Antibody design against an NfeD-like domain

A single arginine, the only positively charged residue in the site, sits among hydrophobic strand residues on the target, an NfeD-like C-terminal domain-containing protein from Actinomycetota. The binder is an antibody Fv. All structures and binding outcomes here are computed from modelled interfaces, not measured.

Target sequence: MTPTSPLGSQVPDDASQDLVGTIGWVTVPIVIGHPGEVVVPVRGGTEAFAAWSDEPVAKNTRVVVVECRTARSVSVSPLNLG

Starting antibody: VH: QVQLKQSGPGLVQPSQSLSITCTVSGFSHTNLKSHWVRQSPGKGLEWLGVILGGGKTFYNTPFTSRLSINKDNSKSQVFFKMNSLQSNDTAIYYCARGDTVGELAQEYWGQGTLVTVSA VL: DILLTQSPVILSVSPGERVSFSCRASQSVSKDLHWYQQRTNGSPRLLIKYASELDDGIPSRFSGSGSGTDFTLSINSVESEDIADYYCQQGLKFPSTFGAGTKLELK

Backbone model:
């Protein structure tokens, strides 16, 4: 079960696809049905993205980007459970 | 103390499937996660894929069409299956996992399963 | 994919010597670079995580340094039990990748 883009008006191009598989961390907690925020390394720096997940994810949790939704939003999965 | 123990066949005929089970002990009440890595003389250590604690999988691009990783948390087992093996798939296959803080470094490794694909 | 290039291929040293292993990444991996030891017939053993953090139980003669693209593993006084292959691994982005390794042998 993955969150869907509410508008879906644009398909991300090659730059957005480069984020899938990248490891970042949560800066604003993610709850089901409401996005949080993650910070992801991009081009030698970091950028913030709106973030959705199939499960709640606490602040400072390491995550992996599983899908690029728009140019500024991603779906993520947490790495710290196990 | 955490241990990863692997089982599965060592000799595989071309075009057949490989199945390896990784059994985790020394943890209790945990969502299983496991990376899979193989090692061959020609390509060294090669990351194949991962199943995360929540069940999401990532597969390295060359393997996406023939690799499947699944798990059963109640049995403490992770299942690795790869289809359509050829001779260049001969390698030692490992399950591995990181510490609870991150998936980035693999703290624990199985003993390895030598898989030989006859020519 | 992020390529890791290890050099040299083989290090030949006498016991007690200091040795250094190099790993260079094709793009910045920040500090998400990890080092493993693999002895003959053994599984990889984590030595250093996040460039410089010794894993539990690893002797203090091992150390790691670097950030970005250039990383070094050092053994300040080689012992016979250190004869092994040494690999670097980046964990910043899937697919995770490994260097081709450096073999440490005694003269």
């Amino acid at each position: 079960m993955t969150p869907t883009s509410p508008l879906g008006s644009q398909v991300p191009d090659d730059a957005s696809q480069d984020l899938v598989g990248t490891i970042g961390w949560v800066t604003v907690p993610i709850v089901i049905g409401h996005p949080g925020e993650v910070v992801v390394p991009v081009r030698g720096g970091t950028e913030a993205f709106a973030a959705w997940s199939d499960e709640p994810v606490a602040k400072n949790t390491r995550v992996v980007v599983v899908e690029c939704r728009t140019a500024r939003s991603v779906s993520v999965s947490p790495l710290n459970l196990g | 103390q955490v241990q990863l123990k692997q089982s599965g066949p060592g000799l595989v005929q071309p075009s057949q499937s490989l199945s390896i089970t990784c059994t985790v002990s020394g943890f209790s009440h945990t969502n299983l996660k496991s990376h899979w890595v193989r090692q061959s003389p020609g390509k060294g250590l090669e990351w194949l894929g991962v199943i995360l604690g929540g069940g999401k999988t990532f597969y390295n691009t060359p393997f996406t069409s023939r690799l499947s990783i699944n798990k059963d948390n109640s049995k403490s087992q992770v299942f690795f299956k790869m289809n359509s093996l050829q001779s260049n798939d001969t390698a030692i296959y490992y399950c591995a996992r990181g510490d609870t803080v991150g998936e980035l470094a693999q703290e624990y490794w199985g003993q390895g399963t030598l898989v030989t694909v006859s020519a | 994919d992020i390529l890791l290039t290890q050099s040299p291929v083989i290090l030949s040293v006498s016991p007690g010597e200091r040795v250094s292993f190099s790993c260079r990444a094709s793009q910045s991996v920040s500090k998400d670079l990890h080092w493993y030891q693999q002895r003959t017939n053994g599984s990889p053993r984590l030595l250093i995580k996040y460039a410089s953090e010794l894993d539990d139980g690893i002797p203090s003669r091992f150390s790691g340094s670097g950030s970005g693209t250039d990383f070094t593993l050092s053994i300040n006084s080689v012992e016979s039990e250190d004869i092994a292959d040494y690999y670097c691994q980046q964990g910043l982005k899937f697919p995770s990748t490994f260097g081709a390794g450096t073999k440490l042998e005694l003269k």

Numbering runs sequentially along each chain. At the start, light-chain Asp32 forms a salt bridge with that arginine, target Arg62. Light-chain CDR-L3 lies along target Gly21 to Ile23, while the heavy-chain loops reach target Val64, Val66 and the tail from Leu79 onward. Each variant is made from the incumbent, the best design so far, and compared with it.

1. Q: Light-chain Lys93 hydrogen-bonds to the backbone of target Asp18 and rests against Thr22. Could changing lysine 93 to glutamine cost the binder some of its grip? A: Yes, the predicted grip loosens, and lysine stays. The variant has no reliable modelled pose, so its contacts are unknown. Lysine's reach and positive charge may suit the acidic stretch around target Asp18.

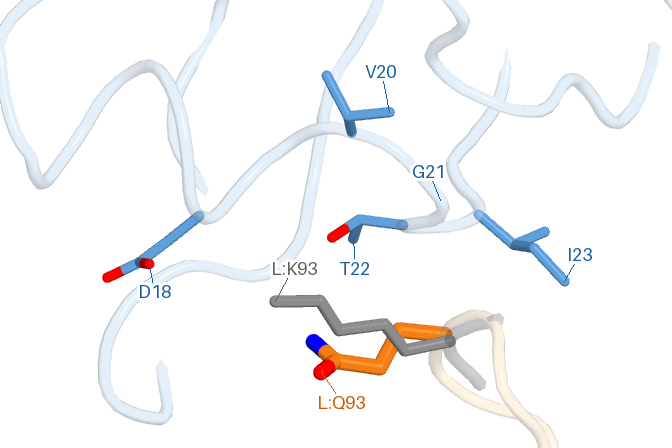
Light-chain lysine 93 to glutamine near target Asp18 and Val20 to Ile23, with the old side chain gray, the new one orange and target residues blue. Each close-up shows one of several predicted models, with close polar atoms joined by dashes; a bond that most other predictions lack is treated as absent in the text.

2. Q: Heavy-chain Thr100, in CDR-H3, only grazes target Asn80. With threonine 100 changed to proline, does the variant bind less well than the incumbent? A: No, it is predicted to bind about as well, and threonine is retained. Proline makes no lasting target contact, which suggests that the original touch contributes little.

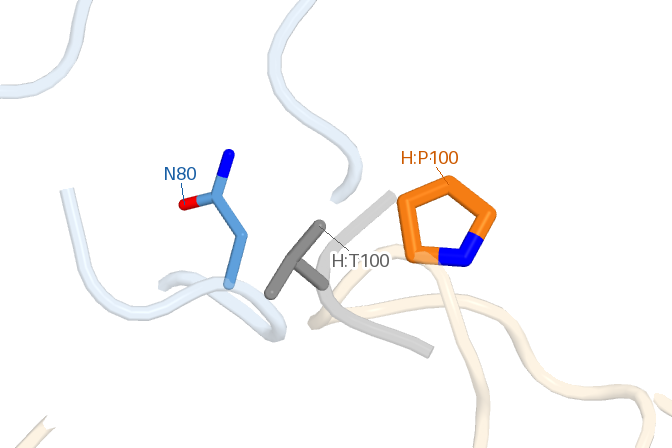
Heavy-chain threonine 100 to proline, with target Asn80.

3. Q: Heavy-chain Gly102, also in CDR-H3, has no stable contact with the target. What verdict describes the binding consequence of changing glycine 102 to asparagine? A: Improvement, as modelled, and this variant becomes the incumbent. Asparagine has no stable contact either, so contacts do not explain the gain. Replacing a flexible glycine might steady the loop.

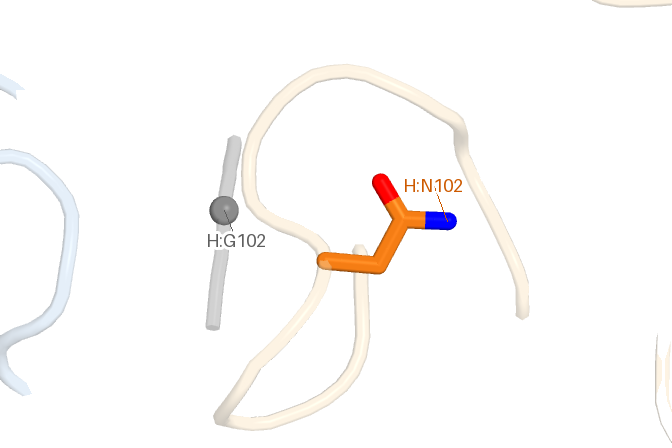
Heavy-chain glycine 102 to asparagine, with no target residue near enough to draw.

4. Q: Light-chain Phe94 shares a backbone hydrogen bond with target Gly21 and lies against Gly21, Ile23 and Val64. After changing phenylalanine 94 to leucine, does the antibody bind more or less avidly? A: Less avidly, the prediction suggests, so phenylalanine stays. No dependable pose emerges. Leucine is also hydrophobic, but a broad, flat ring probably covers this patch better, since target Gly21 has no side chain to fill the space.

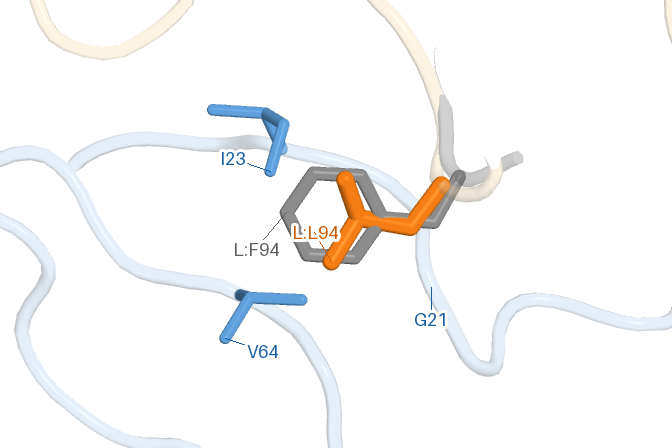
Light-chain phenylalanine 94 to leucine, with target Gly21, Ile23 and Val64.

5. Q: Heavy-chain Leu104 in CDR-H3 leans on target Ile23. Does changing leucine 104 to isoleucine give a stronger binder than the incumbent, or a weaker one? A: Neither; computed binding is about equivalent, and leucine remains. Isoleucine meets the same target residue, so this contact apparently tolerates either branching pattern.

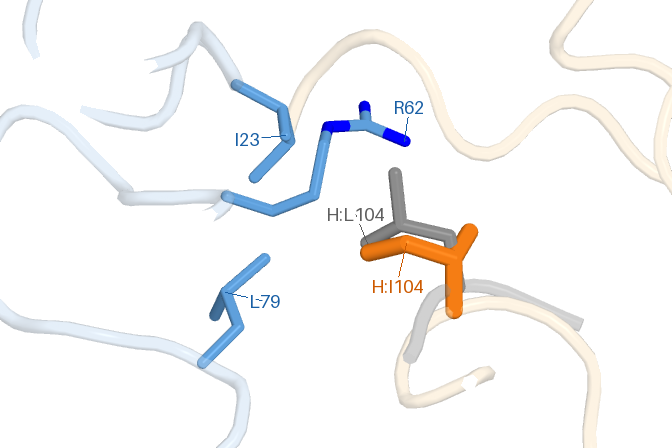
Heavy-chain leucine 104 to isoleucine, with target Ile23, Arg62 and Leu79.

6. Q: Light-chain Leu92 pairs its backbone with that of target Ile23 and touches Pro41. Is binding preserved, improved or reduced on changing leucine 92 to glutamine? A: Improved, by prediction, and glutamine is carried forward. It keeps both contacts and adds a side-chain hydrogen bond to the backbone of target Ile23. An exposed strand edge offers polar groups that an amide can satisfy and leucine cannot, which likely explains the gain.

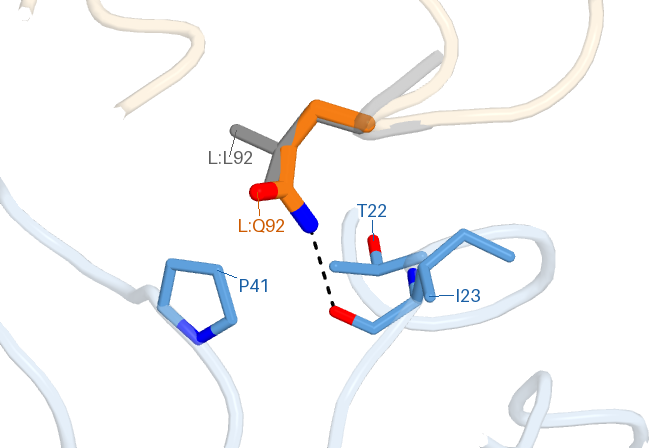
Light-chain leucine 92 to glutamine, with target Thr22, Ile23 and Pro41.

7. Q: In the incumbent, heavy-chain Lys56 of CDR-H2 forms a salt bridge with target Asp54. Could changing lysine 56 to arginine weaken the binder's grip? A: No, the modelled grip tightens, and arginine joins the incumbent. The salt bridge is absent from this pose, but arginine lies against target Pro3 and Val66 and hydrogen-bonds to Ser5 and Ser77. Its flat guanidinium group, with several hydrogen-bond donors, plausibly suits this mixed polar and nonpolar surface.

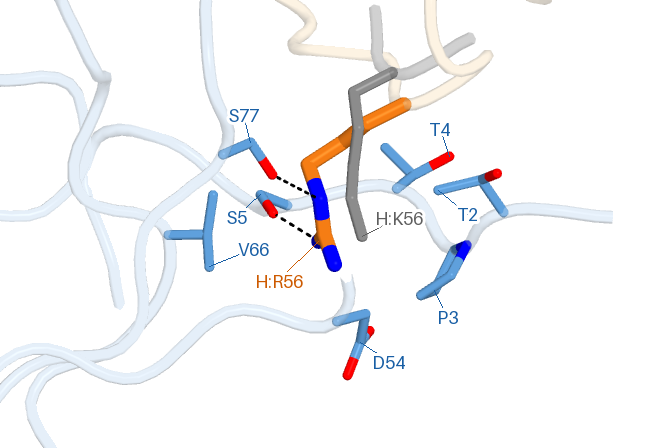
Heavy-chain lysine 56 to arginine, with target Thr2 to Ser5, Asp54, Val66 and Ser77.

8. Q: Heavy-chain Gly53 in CDR-H2 brushes target Leu81. With glycine 53 changed to arginine, does the variant bind less well than the incumbent? A: Yes, far less well in the prediction, so glycine stays. Arginine manages only a faint contact with target Asn80. A bulky side chain may crowd the target's tail, or the loop may need a backbone shape that glycine adopts most easily.

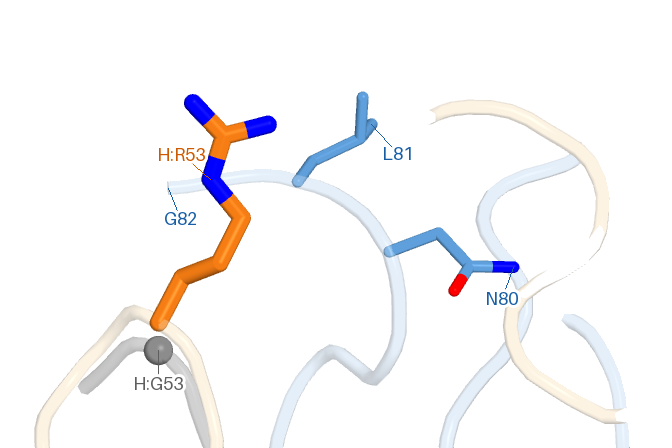
Heavy-chain glycine 53 to arginine, with target Asn80, Leu81 and Gly82.

9. Q: In heavy-chain CDR-H1, Asn31 now only skims target Leu81 and Gly82, and Lys33 skims Leu79 and Leu81. What follows for binding from changing asparagine 31 to glycine and lysine 33 to methionine? A: Improvement, as computed, and both replacements are kept. The pose shifts. Heavy-chain Gly31 makes a backbone hydrogen bond with target Leu81, while heavy-chain Met33 settles against target Leu79 and bonds through its backbone to Asn80. Heavy-chain Gly53 gains a backbone bond with target Leu79, and heavy-chain Glu103 gains a salt bridge with target Arg62 and a hydrogen bond to Asn80. Heavy-chain contacts with target Thr4, Ser5 and Leu7 are lost. A smaller, less polar CDR-H1 probably lets the tail lie closer, though neither replacement can be credited alone.

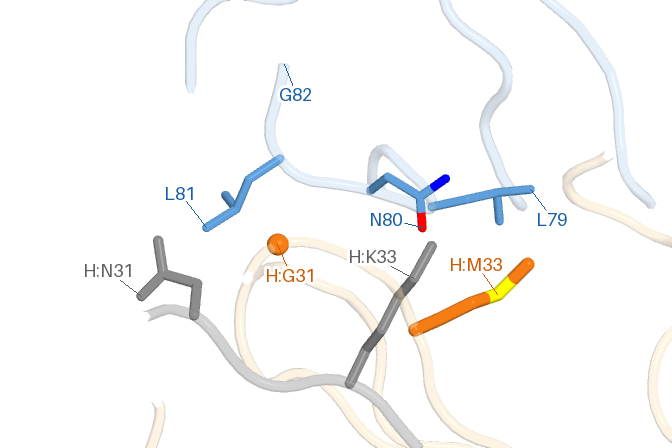
Heavy-chain asparagine 31 to glycine and lysine 33 to methionine, with target Leu79 to Gly82.

10. Q: Light-chain Gln92 bonds to target Ile23 through both backbone and side chain, and touches Pro41. After changing glutamine 92 to tyrosine, does the antibody bind more or less avidly? A: Less avidly, according to the model, so glutamine remains. Tyrosine keeps the backbone pairing and the contact with target Pro41, but its side chain bonds to the backbone of Pro41 instead of Ile23. Heavy-chain Glu103 also loses its bond to target Asn80. A flexible amide seems to fit this strand edge better than a rigid ring.

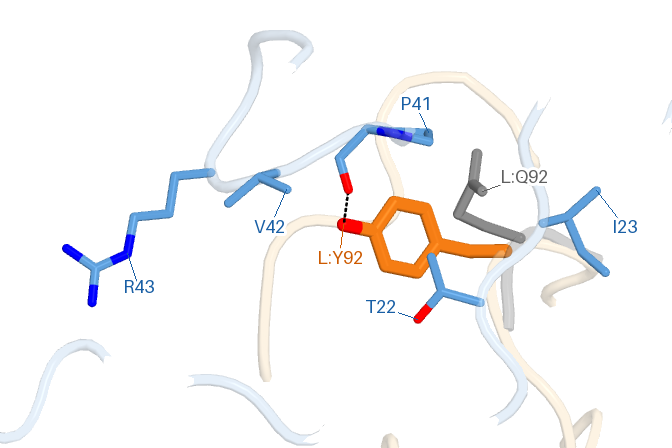
Light-chain glutamine 92 to tyrosine, with target Thr22, Ile23 and Pro41 to Arg43.

11. Q: Heavy-chain Met33 engages target Leu79 and Asn80, while heavy-chain Gly54 grazes target Leu81. Does changing methionine 33 to lysine and glycine 54 to lysine give a stronger binder or a weaker one? A: A weaker one, by prediction, and neither replacement is kept. Heavy-chain Lys33 lies against target Leu81, and heavy-chain Lys54 against target Glu55. Contacts with target Leu7 return, but the backbone bond from heavy-chain Gly53 to target Leu79 disappears, along with the salt bridges to target Asp54 and Arg62. Losing methionine's nonpolar fit on the tail is a plausible cause, although the two replacements are not separated.

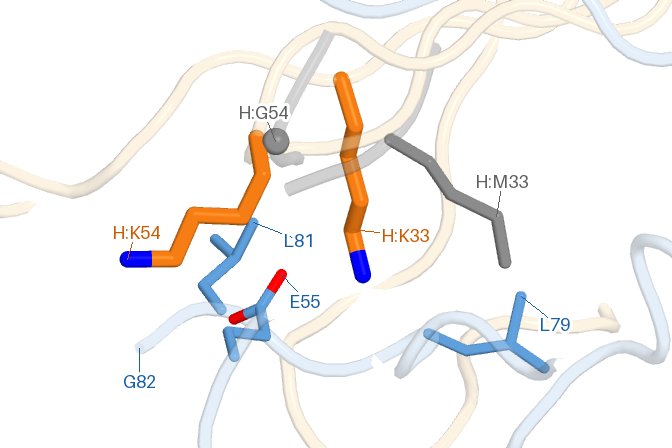
Heavy-chain methionine 33 to lysine and glycine 54 to lysine, with the old binder laid onto the new pose, near target Glu55, Leu79, Leu81 and Gly82.

12. Q: Heavy-chain His29 in CDR-H1 makes no persistent target contact. Is binding preserved, improved or reduced on changing histidine 29 to asparagine? A: Preserved, as modelled, and histidine stays. Asparagine makes no persistent contact either. Elsewhere, heavy-chain Val101 and Asn102 take over from Glu103 in engaging target Asn80 and Arg62, respectively, and light-chain Gln92 loses its side-chain bond to target Ile23. These gains and losses may roughly cancel.

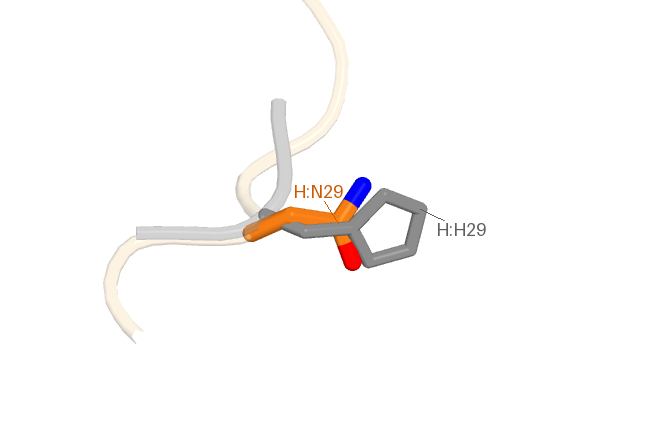
Heavy-chain histidine 29 to asparagine, with no target residue within drawing range.

13. Q: Heavy-chain Gly54 has only its light touch on target Leu81. Could changing glycine 54 to arginine cost the binder some grip? A: No, the predicted grip stays about as before, and glycine is retained. Arginine lies against target Glu55 and Leu81 and forms a salt bridge with Glu55, but heavy-chain Arg56 loses the bridge it has by now formed with target Asp54. One ion pair apparently substitutes for another. This tolerance of a long cation also hints that methionine's loss is the larger problem in variant 11.

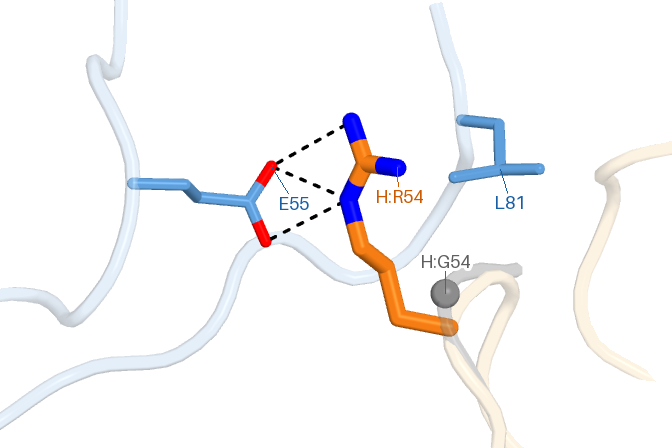
Heavy-chain glycine 54 to arginine, with target Glu55 and Leu81.

14. Q: Light-chain Ser30 in CDR-L1 has no consistent target contact. With serine 30 changed to threonine, does the variant bind less well than the incumbent? A: No, it is expected to bind about as well, and serine remains. Threonine reaches target Pro41, but this small peripheral contact seems to add little.

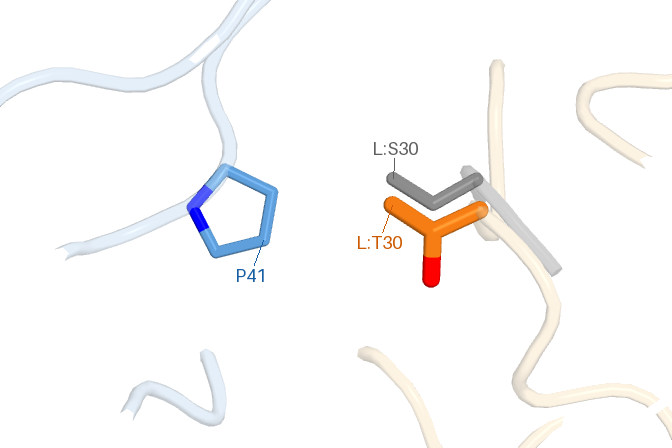
Light-chain serine 30 to threonine, with target Pro41.

15. Q: Heavy-chain Gly53 pairs with the backbone of target Leu79, and light-chain Gln92 engages target Ile23 and Pro41. What verdict describes the binding consequence of changing glycine 53 to leucine and glutamine 92 to glycine? A: Decline, and a steep one in the prediction, so both are rejected. Heavy-chain Leu53 touches target Leu79, Asn80 and Leu81 but forfeits the backbone bond. Light-chain Gly92 keeps only its backbone pairing with target Ile23. Heavy-chain Met33 loses contact with target Leu79, and heavy-chain Glu103 loses its salt bridge with target Arg62. Variants 8 and 10 suggest that both positions are sensitive, but the blame cannot be divided.

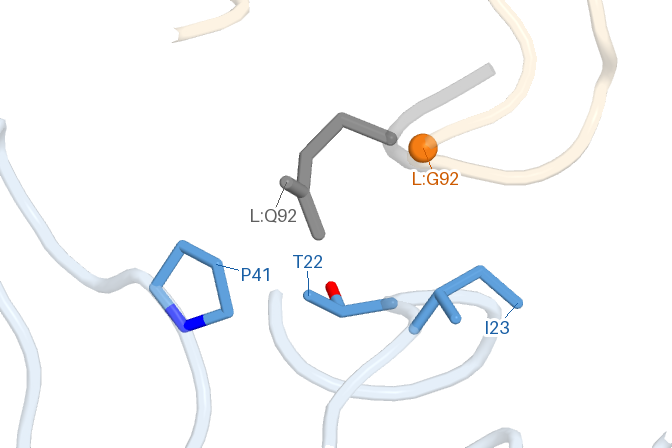
Light-chain glutamine 92 to glycine, with target Thr22, Ile23 and Pro41.

The best design overall is variant 9, predicted to bind far better than the start, with a confidently modelled interface. It carries heavy-chain Gly31, Met33, Arg56 and Asn102, and light-chain Gln92.

Final antibody: VH: QVQLKQSGPGLVQPSQSLSITCTVSGFSHTGLMSHWVRQSPGKGLEWLGVILGGGRTFYNTPFTSRLSINKDNSKSQVFFKMNSLQSNDTAIYYCARGDTVNELAQEYWGQGTLVTVSA VL: DILLTQSPVILSVSPGERVSFSCRASQSVSKDLHWYQQRTNGSPRLLIKYASELDDGIPSRFSGSGSGTDFTLSINSVESEDIADYYCQQGQKFPSTFGAGTKLELK

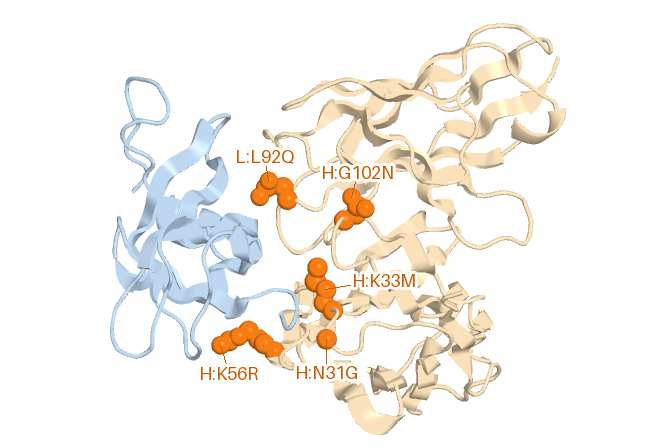
The final complex, with the target pale blue, the binder pale orange and side chains that differ from the start as orange spheres.

The predictions favor a binder that pairs with exposed target backbone in two places. Along target Gly21 to Ile23, they favor an amide at light-chain 92, lysine at 93 reaching toward target Asp18, and an aromatic ring at 94 covering target Ile23 and Val64. Along target Leu79 to Leu81, they favor glycine at heavy-chain 53 and the combination of Gly31 and Met33 in CDR-H1.

Around these anchors, arginine at heavy-chain 56 suits target Asp54, Val66 and Ser77, and either leucine or isoleucine at heavy-chain 104 suits target Ile23. Heavy-chain Leu52 and Phe58, never varied, cover target Leu79 and the two valines Val64 and Val66, respectively. Heavy-chain Glu103 pairs with target Arg62, though that bridge appears replaceable, and heavy-chain Asn102 is favored for reasons the contacts leave unclear.

The predictions argue against bulk at heavy-chain 53, tyrosine at light-chain 92, and giving up the charge at light-chain 93 or the ring at 94. Extra contacts at the rim bring no evident gain, and those that displace a backbone hydrogen bond are best avoided.